# Substitutions in an antibody Fv modelled against an ArsR family regulator

The target is an ArsR family transcriptional regulator from Opitutaceae, or possibly one domain of it.

Target sequence (residues named without a prefix): MSPAVLRTTILAELAGAPHGTLTQEGLLTCVCQRLPGTTLADLRQELSWLRDRRLADYVPAPLDDDARTWTITTTGRAALKQ

Starting Fv (heavy chain H: and light chain L:, each numbered sequentially): VH: EVQLVQSGAEVKKPGASVKVSCKASGYTLTDSDTYWVRQAPGQGLEWIGEILLYIDLINFNEKFKSRATLTVDTSTSTAYLELSSLRSEDTAVYYCARDGTDTYWGQGTLVTVSS VL: DIQMTQSPSSLSASVGDRVTITCKASQNINILLAWFQQKPGKAPKGLIRSASQPISGVPSRFSGSGSGTDFTLTISSLQPEDFATYYCQQDLEELLTFGQGTKVEIK

Backbone model:
Amino acid sequence: MSPAVLRTTILAELAGAPHGTLTQEGLLTCVCQRLPGTTLADLRQELSWLRDRRLADYVPAPLDDDARTWTITTTGRAALKQ
Amino acid sequence: EVQLVQSGAEVKKPGASVKVSCKASGYTLTDSDTYWVRQAPGQGLEWIGEILLYIDLINFNEKFKSRATLTVDTSTSTAYLELSSLRSEDTAVYYCARDGTDTYWGQGTLVTVSS
Amino acid sequence: DIQMTQSPSSLSASVGDRVTITCKASQNINILLAWFQQKPGKAPKGLIRSASQPISGVPSRFSGSGSGTDFTLTISSLQPEDFATYYCQQDLEELLTFGQGTKVEIK
Repeated sequence: MSPAVLRTTILAELAGAPHGTLTQEGLLTCVCQRLPGTTLADLRQELSWLRDRRLADYVPAPLDDDARTWTITTTGRAALKQ
Repeated sequence: EVQLVQSGAEVKKPGASVKVSCKASGYTLTDSDTYWVRQAPGQGLEWIGEILLYIDLINFNEKFKSRATLTVDTSTSTAYLELSSLRSEDTAVYYCARDGTDTYWGQGTLVTVSS
Repeated sequence: DIQMTQSPSSLSASVGDRVTITCKASQNINILLAWFQQKPGKAPKGLIRSASQPISGVPSRFSGSGSGTDFTLTISSLQPEDFATYYCQQDLEELLTFGQGTKVEIK
């Protein structure tokens, strides 16, 4: 599975969610429905890539990094439309 | 040590074009979202648009879409904003900014449009 | 377009004061709000992203809070270098917009 397909799928799931937002666990669940076999490690890697480029962002979870809540940004929405 | 160094001040007549440069160092320009903002004298900040070349993304504030062009020269690590059909209300300081995990700004370029 | 309204437009304060600036969005923007500081003749500097996340190197006296439509920047103990104009920015839709700014002045 290419990183680009996973990145697009992550952004699409966020964009379709209420307020553009999903918990990281909820995001993994949604992505796995479209891309079976996606691991948490795959998701973490591509979420980091998206955040570094401001396509998505998160609210920190101080006791558990995997409890983060992810939100699509303006730039992320623009990327989907191209 | 991320730095964004912009070109010098410009004076233009109405109807002309201006091209502002933004030389980046300390990061890979094509992998970061670069956005452009302007600030008219005594006023607030106005977003112009953004470019992220890695995914071929160029996105504009609709207000500027017909007159603005954003480009990147990878060989010189320089981003450019070109604004055409200049009007007196385009007089402003123009900033480039690198957006990502952290945000860094160029020093600004004053463009003055007067007849 | 999402409009961002800051309050107050300006304020006067002394060194050591606790300063609170608010930013109100015309629509729910979740947590996609950033705060910037700008000193006269200088470029803006990022302070807070995602409503409450400090930018690296920003002093701990700066904090942000809020979600939805109402957001706050707090400076817990104002320092001489903190006299500046502060802007909020939303990042939810395809168009980024800034608040009109809040000028923090001495005395």

All structures and effects described here are a model's predictions, and none has been measured.

## Trial 1: L:D91T

L:D91T removes a carboxylate from CDR-L3. The starting design, our first reference, has no reliable docking position, so L:Asp91 has no known partners. With this substitution, the complex is predicted to form less readily. The variant is equally hard to place, leaving no contacts to explain the result.

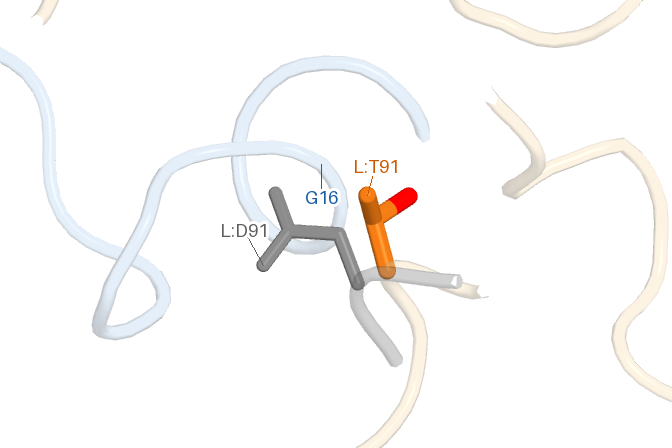
L:D91T near Gly16, with the old binder laid onto the new pose, the old side chain gray, the new one orange and the target's residues blue. Each close-up shows one of several predicted models, with close polar atoms joined by dashes; some don't hold up in repeat predictions, and the text doesn't count them.

## Trial 2: H:D31T

H:D31T makes the same exchange in CDR-H1, where the aspartate's contacts are also undefined. The prediction is a worse binder. The pose remains uncertain and offers no explanation.

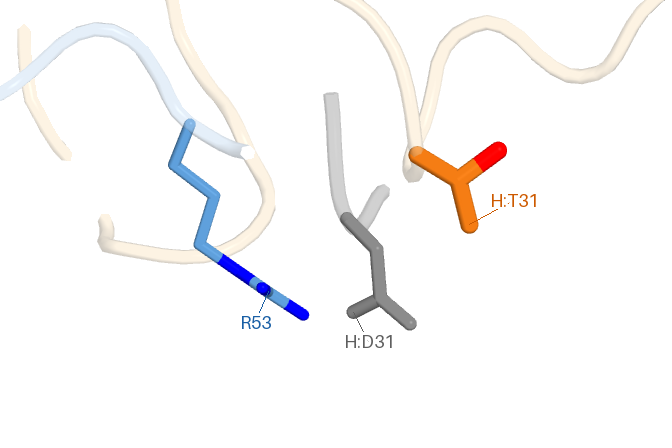
H:D31T with target residue Arg53.

## Trial 3: H:Y54F, L:L32M, L:D91Y

H:Y54F drops a hydroxyl from CDR-H2, L:L32M puts a flexible side chain in CDR-L1, and L:D91Y trades a charge for a ring. None of the old residues has assignable contacts. Binding is likely to be poorer, and without a dependable pose we cannot apportion the loss.

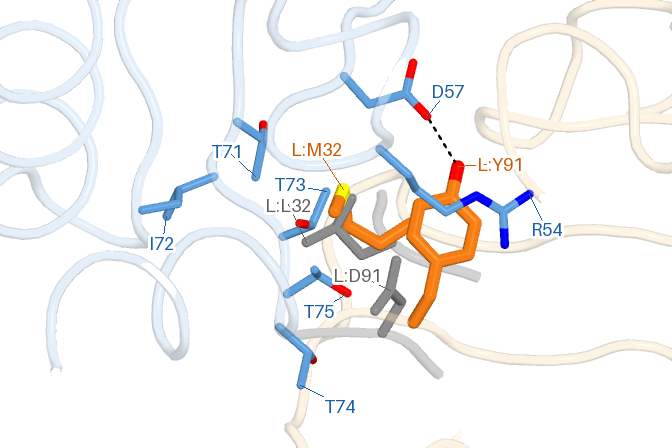
L:D91Y and L:L32M with Arg54, Asp57 and Thr71 through Thr75.

## Trial 4: H:D33F, H:D56E, H:L57N

H:D33F adds an aromatic ring to CDR-H1, while H:D56E lengthens an acid and H:L57N introduces an amide in CDR-H2. The original partners are again unknown. This variant loses predicted affinity. Its placement is still unresolved, and the starting design remains the reference.

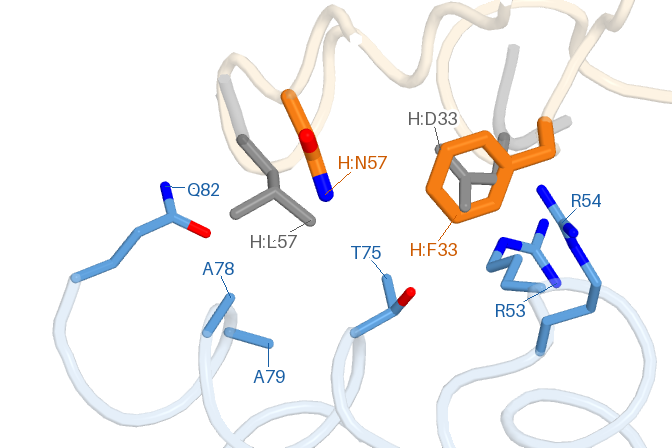
H:L57N and H:D33F with Arg53, Arg54, Thr75, Ala78, Ala79 and Gln82.

## Trial 5: L:I31F

L:I31F replaces a branched CDR-L1 side chain, so far without defined contacts, with a flat ring. The variant is predicted to bind more tightly than the reference and takes its place.

We now have a credible pose, with L:Phe31 lying against Asp57, Tyr58, Val59, Thr69 and Thr71 on the target's strands. A broad, nonpolar ring probably covers this surface well enough to anchor the Fv.

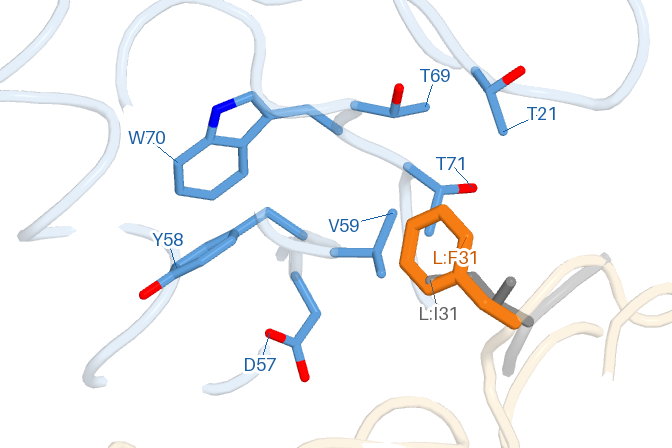
L:I31F with Thr21, Asp57 through Val59 and Thr69 through Thr71.

## Trial 6: H:I55L, H:T101M, L:D91G

This trial combines H:I55L, H:T101M and L:D91G. H:Ile55 in CDR-H2 rests on Leu55, its backbone hydrogen-bonding to Gln82, and H:Thr101 in CDR-H3 bonds to Asp52. L:Asp91 forms a salt bridge with Arg54, touches Thr73 and bonds to Thr74 through its main chain.

With these substitutions, the modelled complex forms much less readily. The pose becomes unreliable, plausibly because polar anchors are removed from both chains, though the individual effects cannot be separated here.

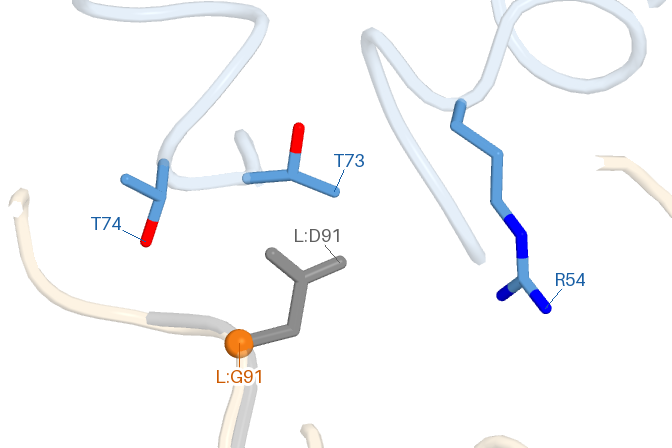
L:D91G with Arg54, Thr73 and Thr74.

## Trial 7: H:L57Y, L:Q53F, L:D91S

H:L57Y enlarges a residue that leans on Ala78 and Gln82. L:Q53F replaces a CDR-L2 amide that bonds to the Tyr58 backbone and touches Pro60, and L:D91S removes the charge paired with Arg54.

The model predicts a much worse binder, with no settled pose. Phenylalanine cannot make the amide's hydrogen bond, nor serine the salt bridge, so either could contribute, as could the bulkier tyrosine.

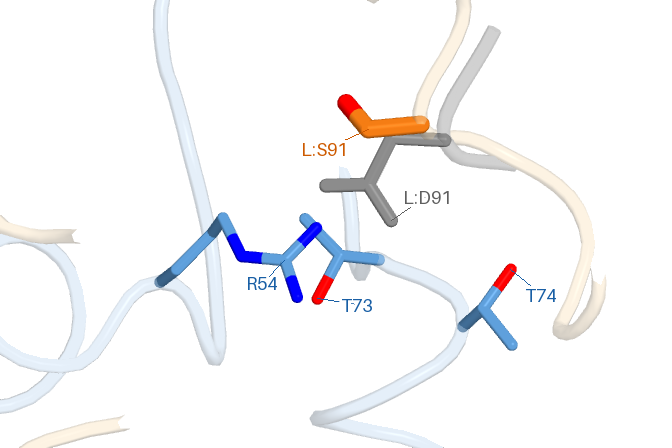
L:D91S with Arg54, Thr73 and Thr74.

## Trial 8: L:L32S

L:L32S shrinks the leucine that sits against Thr71 and Thr73, next to L:Phe31. Binding is likely to be far poorer, and the Fv no longer docks convincingly. Threonines offer methyl groups as well as hydroxyls, and a small polar serine probably leaves that nonpolar surface uncovered.

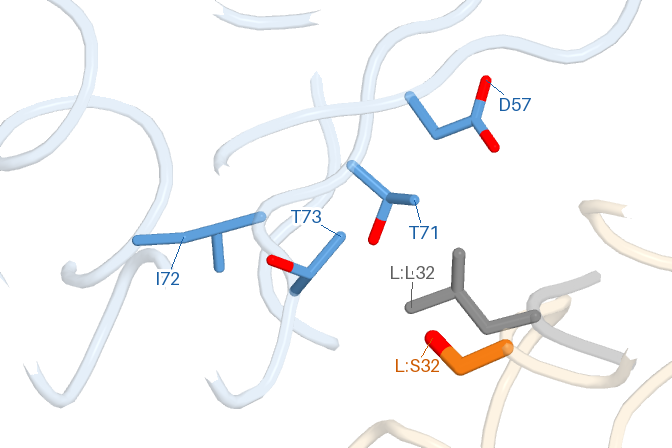
L:L32S with Asp57, Thr71, Ile72 and Thr73.

## Trial 9: L:D91G

L:D91G, now on its own, deletes the side chain that pairs with Arg54 and touches Thr73. The variant loses a great deal of predicted affinity, along with its defined pose.

This substitution alone could therefore account for trial 6. The missing salt bridge is a likely cause, and glycine may also loosen the backbone that bonds to Thr74.

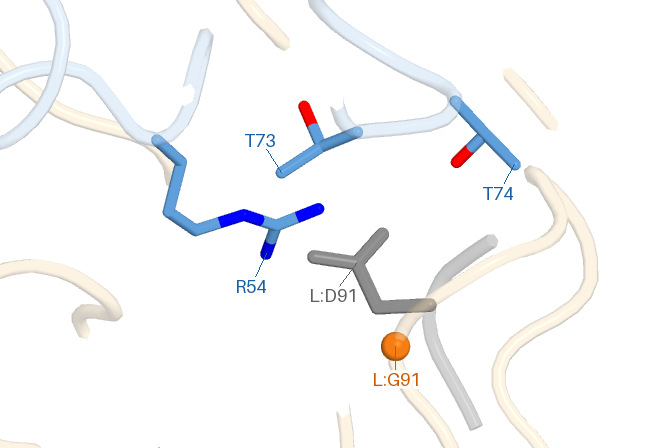
L:D91G with Arg54, Thr73 and Thr74.

## Trial 10: L:F31R

L:F31R puts a long, charged side chain in place of the ring covering Asp57, Tyr58, Val59, Thr69 and Thr71. The variant is predicted to bind less tightly than the reference.

L:Arg31 keeps only the Val59 contact and makes no salt bridge with Asp57. L:Asn30 gains a hydrogen bond to Thr71, but L:Gln53 loses its bond to the Tyr58 backbone. The patch seems to value coverage over charge.

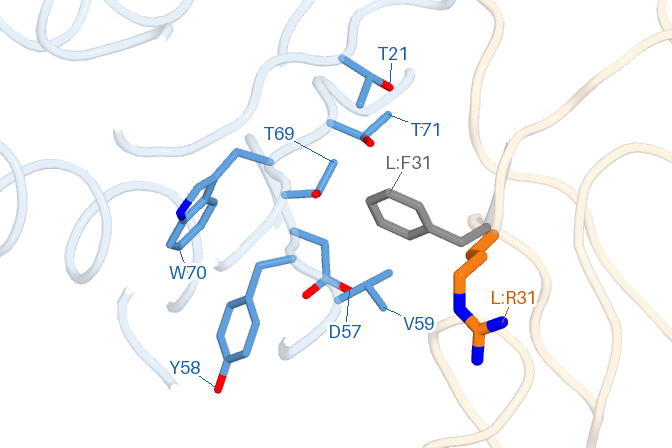
L:F31R with Thr21, Asp57 through Val59 and Thr69 through Thr71.

## Trial 11: H:D31N, H:L57M, H:T101V

H:D31N neutralizes a residue whose backbone bonds to Arg53, H:L57M alters the side chain against Ala78 and Gln82, and H:T101V removes the hydroxyl that bonds to Asp52.

Conservative as these look, the complex is expected to form far less readily, and its geometry becomes uncertain. Valine keeps threonine's shape without its hydrogen bond, which makes it a suspect, though it is not tested alone.

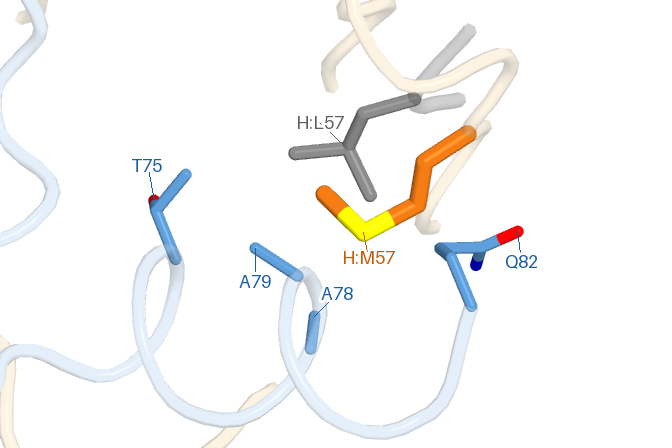
H:L57M with Thr75, Ala78, Ala79 and Gln82.

## Trial 12: H:G100A, L:F31S, L:R49W

H:G100A adds a methyl where CDR-H3 grazes Arg51, Asp52 and Arg54, and L:F31S takes the ring off the strands. L:R49W replaces a framework arginine that pairs with Asp57 but lies near the like-charged Arg51.

The computed result is a worse binder that cannot be placed reliably. Any relief from charge repulsion is probably outweighed by giving up the ring and the salt bridge.

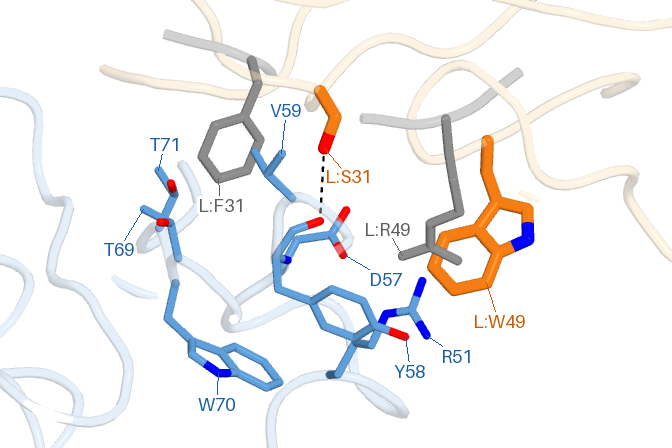
L:F31S and L:R49W with Arg51, Asp57 through Val59 and Thr69 through Thr71.

## Trial 13: H:T101S, L:L32E, L:E93D

H:T101S trims a methyl from the partner of Asp52, L:L32E charges the position against Thr71 and Thr73, and L:E93D shortens a CDR-L3 residue whose backbone bonds to Thr74.

Binding is likely to be much poorer, and no trustworthy pose emerges. Losing L:Leu32 would fit trial 8, but the other substitutions may share responsibility.

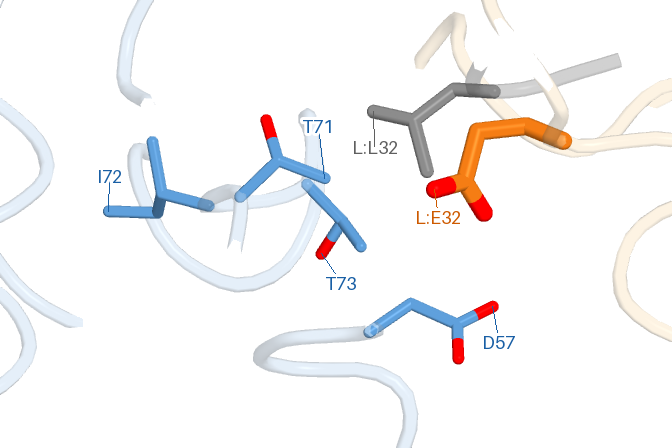
L:L32E with Asp57, Thr71, Ile72 and Thr73.

## Trial 14: L:F31Y

L:F31Y adds just a hydroxyl to the ring lying across the target's strands. The variant loses affinity in the model.

Like arginine, L:Tyr31 retains only Val59. Aromaticity alone seems insufficient: the hydroxyl may be too bulky or too polar for the ring to seat as phenylalanine does.

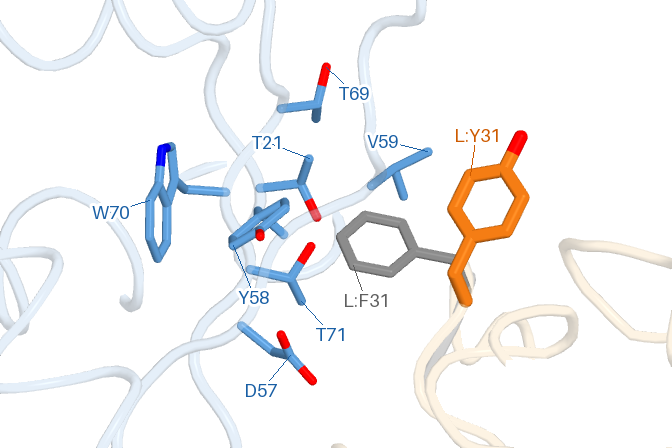
L:F31Y with Thr21, Asp57 through Val59 and Thr69 through Thr71.

## Trial 15: L:L92Y

L:L92Y changes a CDR-L3 leucine whose only contact is a backbone hydrogen bond to Arg77. The variant is predicted to bind far more tightly and becomes the reference.

L:Tyr92 keeps that bond, adds a side-chain bond to Arg77, and engages Thr74 through its main chain. L:Glu93 now rests on Arg77, while L:Asp91 leaves Thr73. Tyrosine probably supplies reach and polarity that leucine lacks, settling the loop against the start of this helix.

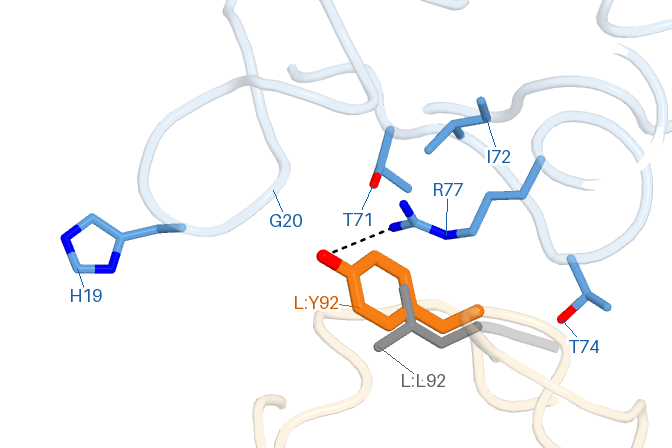
L:L92Y with His19, Gly20, Thr71, Ile72, Thr74 and Arg77.

## Trial 16: H:Y35L, H:E50Y, H:I58L

H:Y35L replaces a ring that brushes Arg54, and H:I58L changes a residue with no persistent target contact. H:E50Y replaces a CDR-H2 acid that pairs with Arg54 and both touches and bonds to Thr75. With these substitutions, the complex is predicted to form much less readily.

H:Tyr50 keeps only the packing on Thr75, and neither leucine holds a contact. L:Asn30 gains Thr71 and L:Leu96 gains Thr74, but H:Asn59 leaves Ala78, and the side chains of L:Tyr92 and L:Glu93 release Arg77. Weaker pairing with both arginines is a plausible cause.

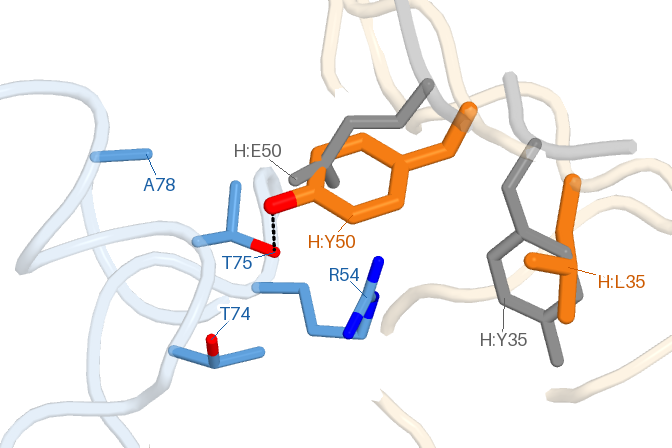
H:E50Y and H:Y35L with Arg54, Thr74, Thr75 and Ala78.

## Trial 17: H:D31E, H:S32Y, H:L52A

H:D31E lengthens the acid whose backbone bonds to Arg53, H:S32Y enlarges a CDR-H1 residue with no lasting contact, and H:L52A shrinks a CDR-H2 residue that skims Arg53 and Leu55. The prediction is a better binder, and it becomes the reference.

H:Glu31 adds a salt bridge to Arg53, while H:Tyr32 lies against Asp52 and Arg53 and hydrogen-bonds to Asp52. H:Ala52 makes no steady contact. H:Tyr54 also reaches Arg53, H:Thr101 bonds to the Arg51 backbone, H:Ile55 moves from Leu55 to Ala79, and H:Glu50 lets go of Thr75. Enclosing this charged helix end probably drives the gain, although no single substitution can be credited.

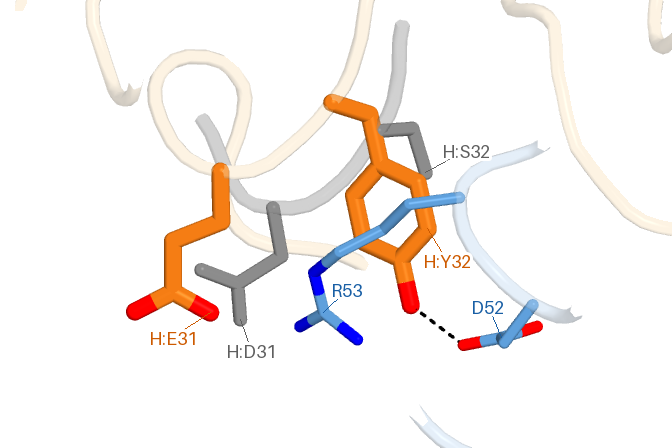
H:D31E and H:S32Y with Asp52 and Arg53.

## Trial 18: H:D99E, L:L32E, L:D91L

H:D99E extends a CDR-H3 acid resting on Arg54. L:L32E replaces the leucine against Thr71 and Thr73, and L:D91L replaces the aspartate that pairs with Arg54 and bonds to the Thr74 backbone. Binding is likely to be far poorer.

L:Glu32 takes over the Arg54 salt bridge but leaves the threonines, while H:Glu99 and L:Leu91 merely pack against Arg54. L:Asn30 loses His19 and Thr21, and L:Phe31 loses Tyr58. L:Tyr92 gains a backbone bond to Thr74, and L:Arg49 pairs with Asp57, close to Arg51. Relocating the acid apparently cannot make up for disturbing CDR-L1.

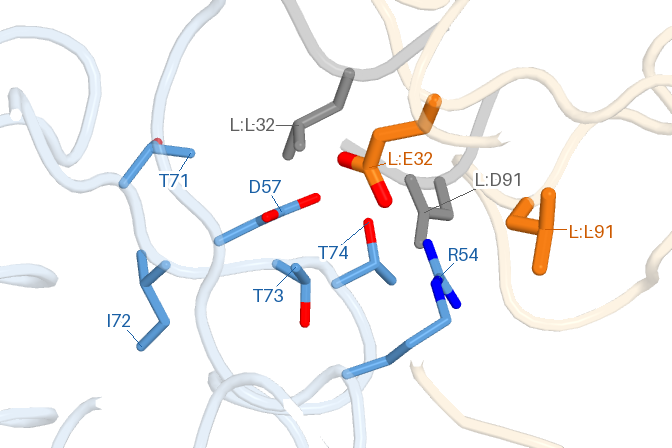
L:L32E and L:D91L with Arg54, Asp57 and Thr71 through Thr74.

## The resulting design

The best design is that of trial 17, carrying L:I31F, L:L92Y, H:D31E, H:S32Y and H:L52A. It has a confidently modelled interface and is predicted to bind far better than the start.

Its sequence: VH: EVQLVQSGAEVKKPGASVKVSCKASGYTLTEYDTYWVRQAPGQGLEWIGEIALYIDLINFNEKFKSRATLTVDTSTSTAYLELSSLRSEDTAVYYCARDGTDTYWGQGTLVTVSS VL: DIQMTQSPSSLSASVGDRVTITCKASQNINFLLAWFQQKPGKAPKGLIRSASQPISGVPSRFSGSGSGTDFTLTISSLQPEDFATYYCQQDYEELLTFGQGTKVEIK

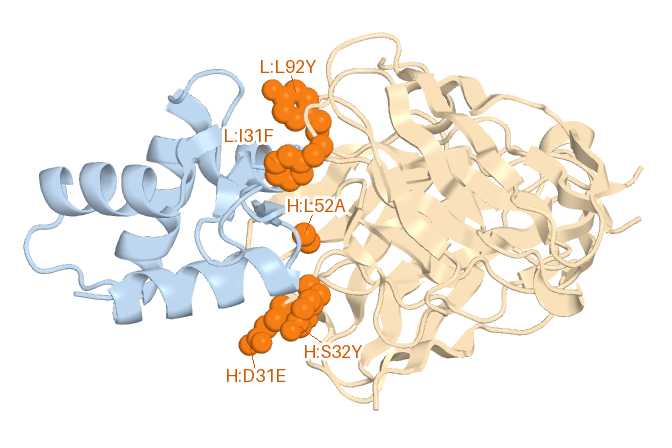
The whole final complex, with the target pale blue, the binder pale orange and side chains that differ from the start as orange spheres.

## What this target wants from a binder

On the strands, the predictions favor nonpolar cover: L:Phe31 over Asp57, Tyr58, Val59 and Thr71, and L:Leu32 over Thr71 and Thr73. Hydrogen bonds border this patch, from L:Asn30 to His19 and Thr21, L:Ser50 to Asp57, and L:Gln53 to Arg51 and Tyr58.

In CDR-L3, they favor L:Asp91 paired with Arg54, and a tyrosine beside it. In the final model, the backbone of L:Tyr92 bonds to Thr74 and Arg77, while its hydroxyl reaches the His19 backbone.

Around Asp52 and Arg53, they favor a long acid and a hydrogen-bonding ring, H:Glu31 and H:Tyr32, though these are tested only together with H:Ala52. H:Tyr54 adds packing on Trp49, Arg53 and Leu55, and H:Thr101 bonds to the backbone of Arg51 and Asp52.

The clearest things to avoid are a polar or charged replacement for L:Phe31, even tyrosine, a small polar residue in place of L:Leu32, and loss of the L:Asp91 side chain. Replacing H:Glu50, H:Leu57 or H:Thr101 also looks unfavorable, but that evidence comes only from combined substitutions.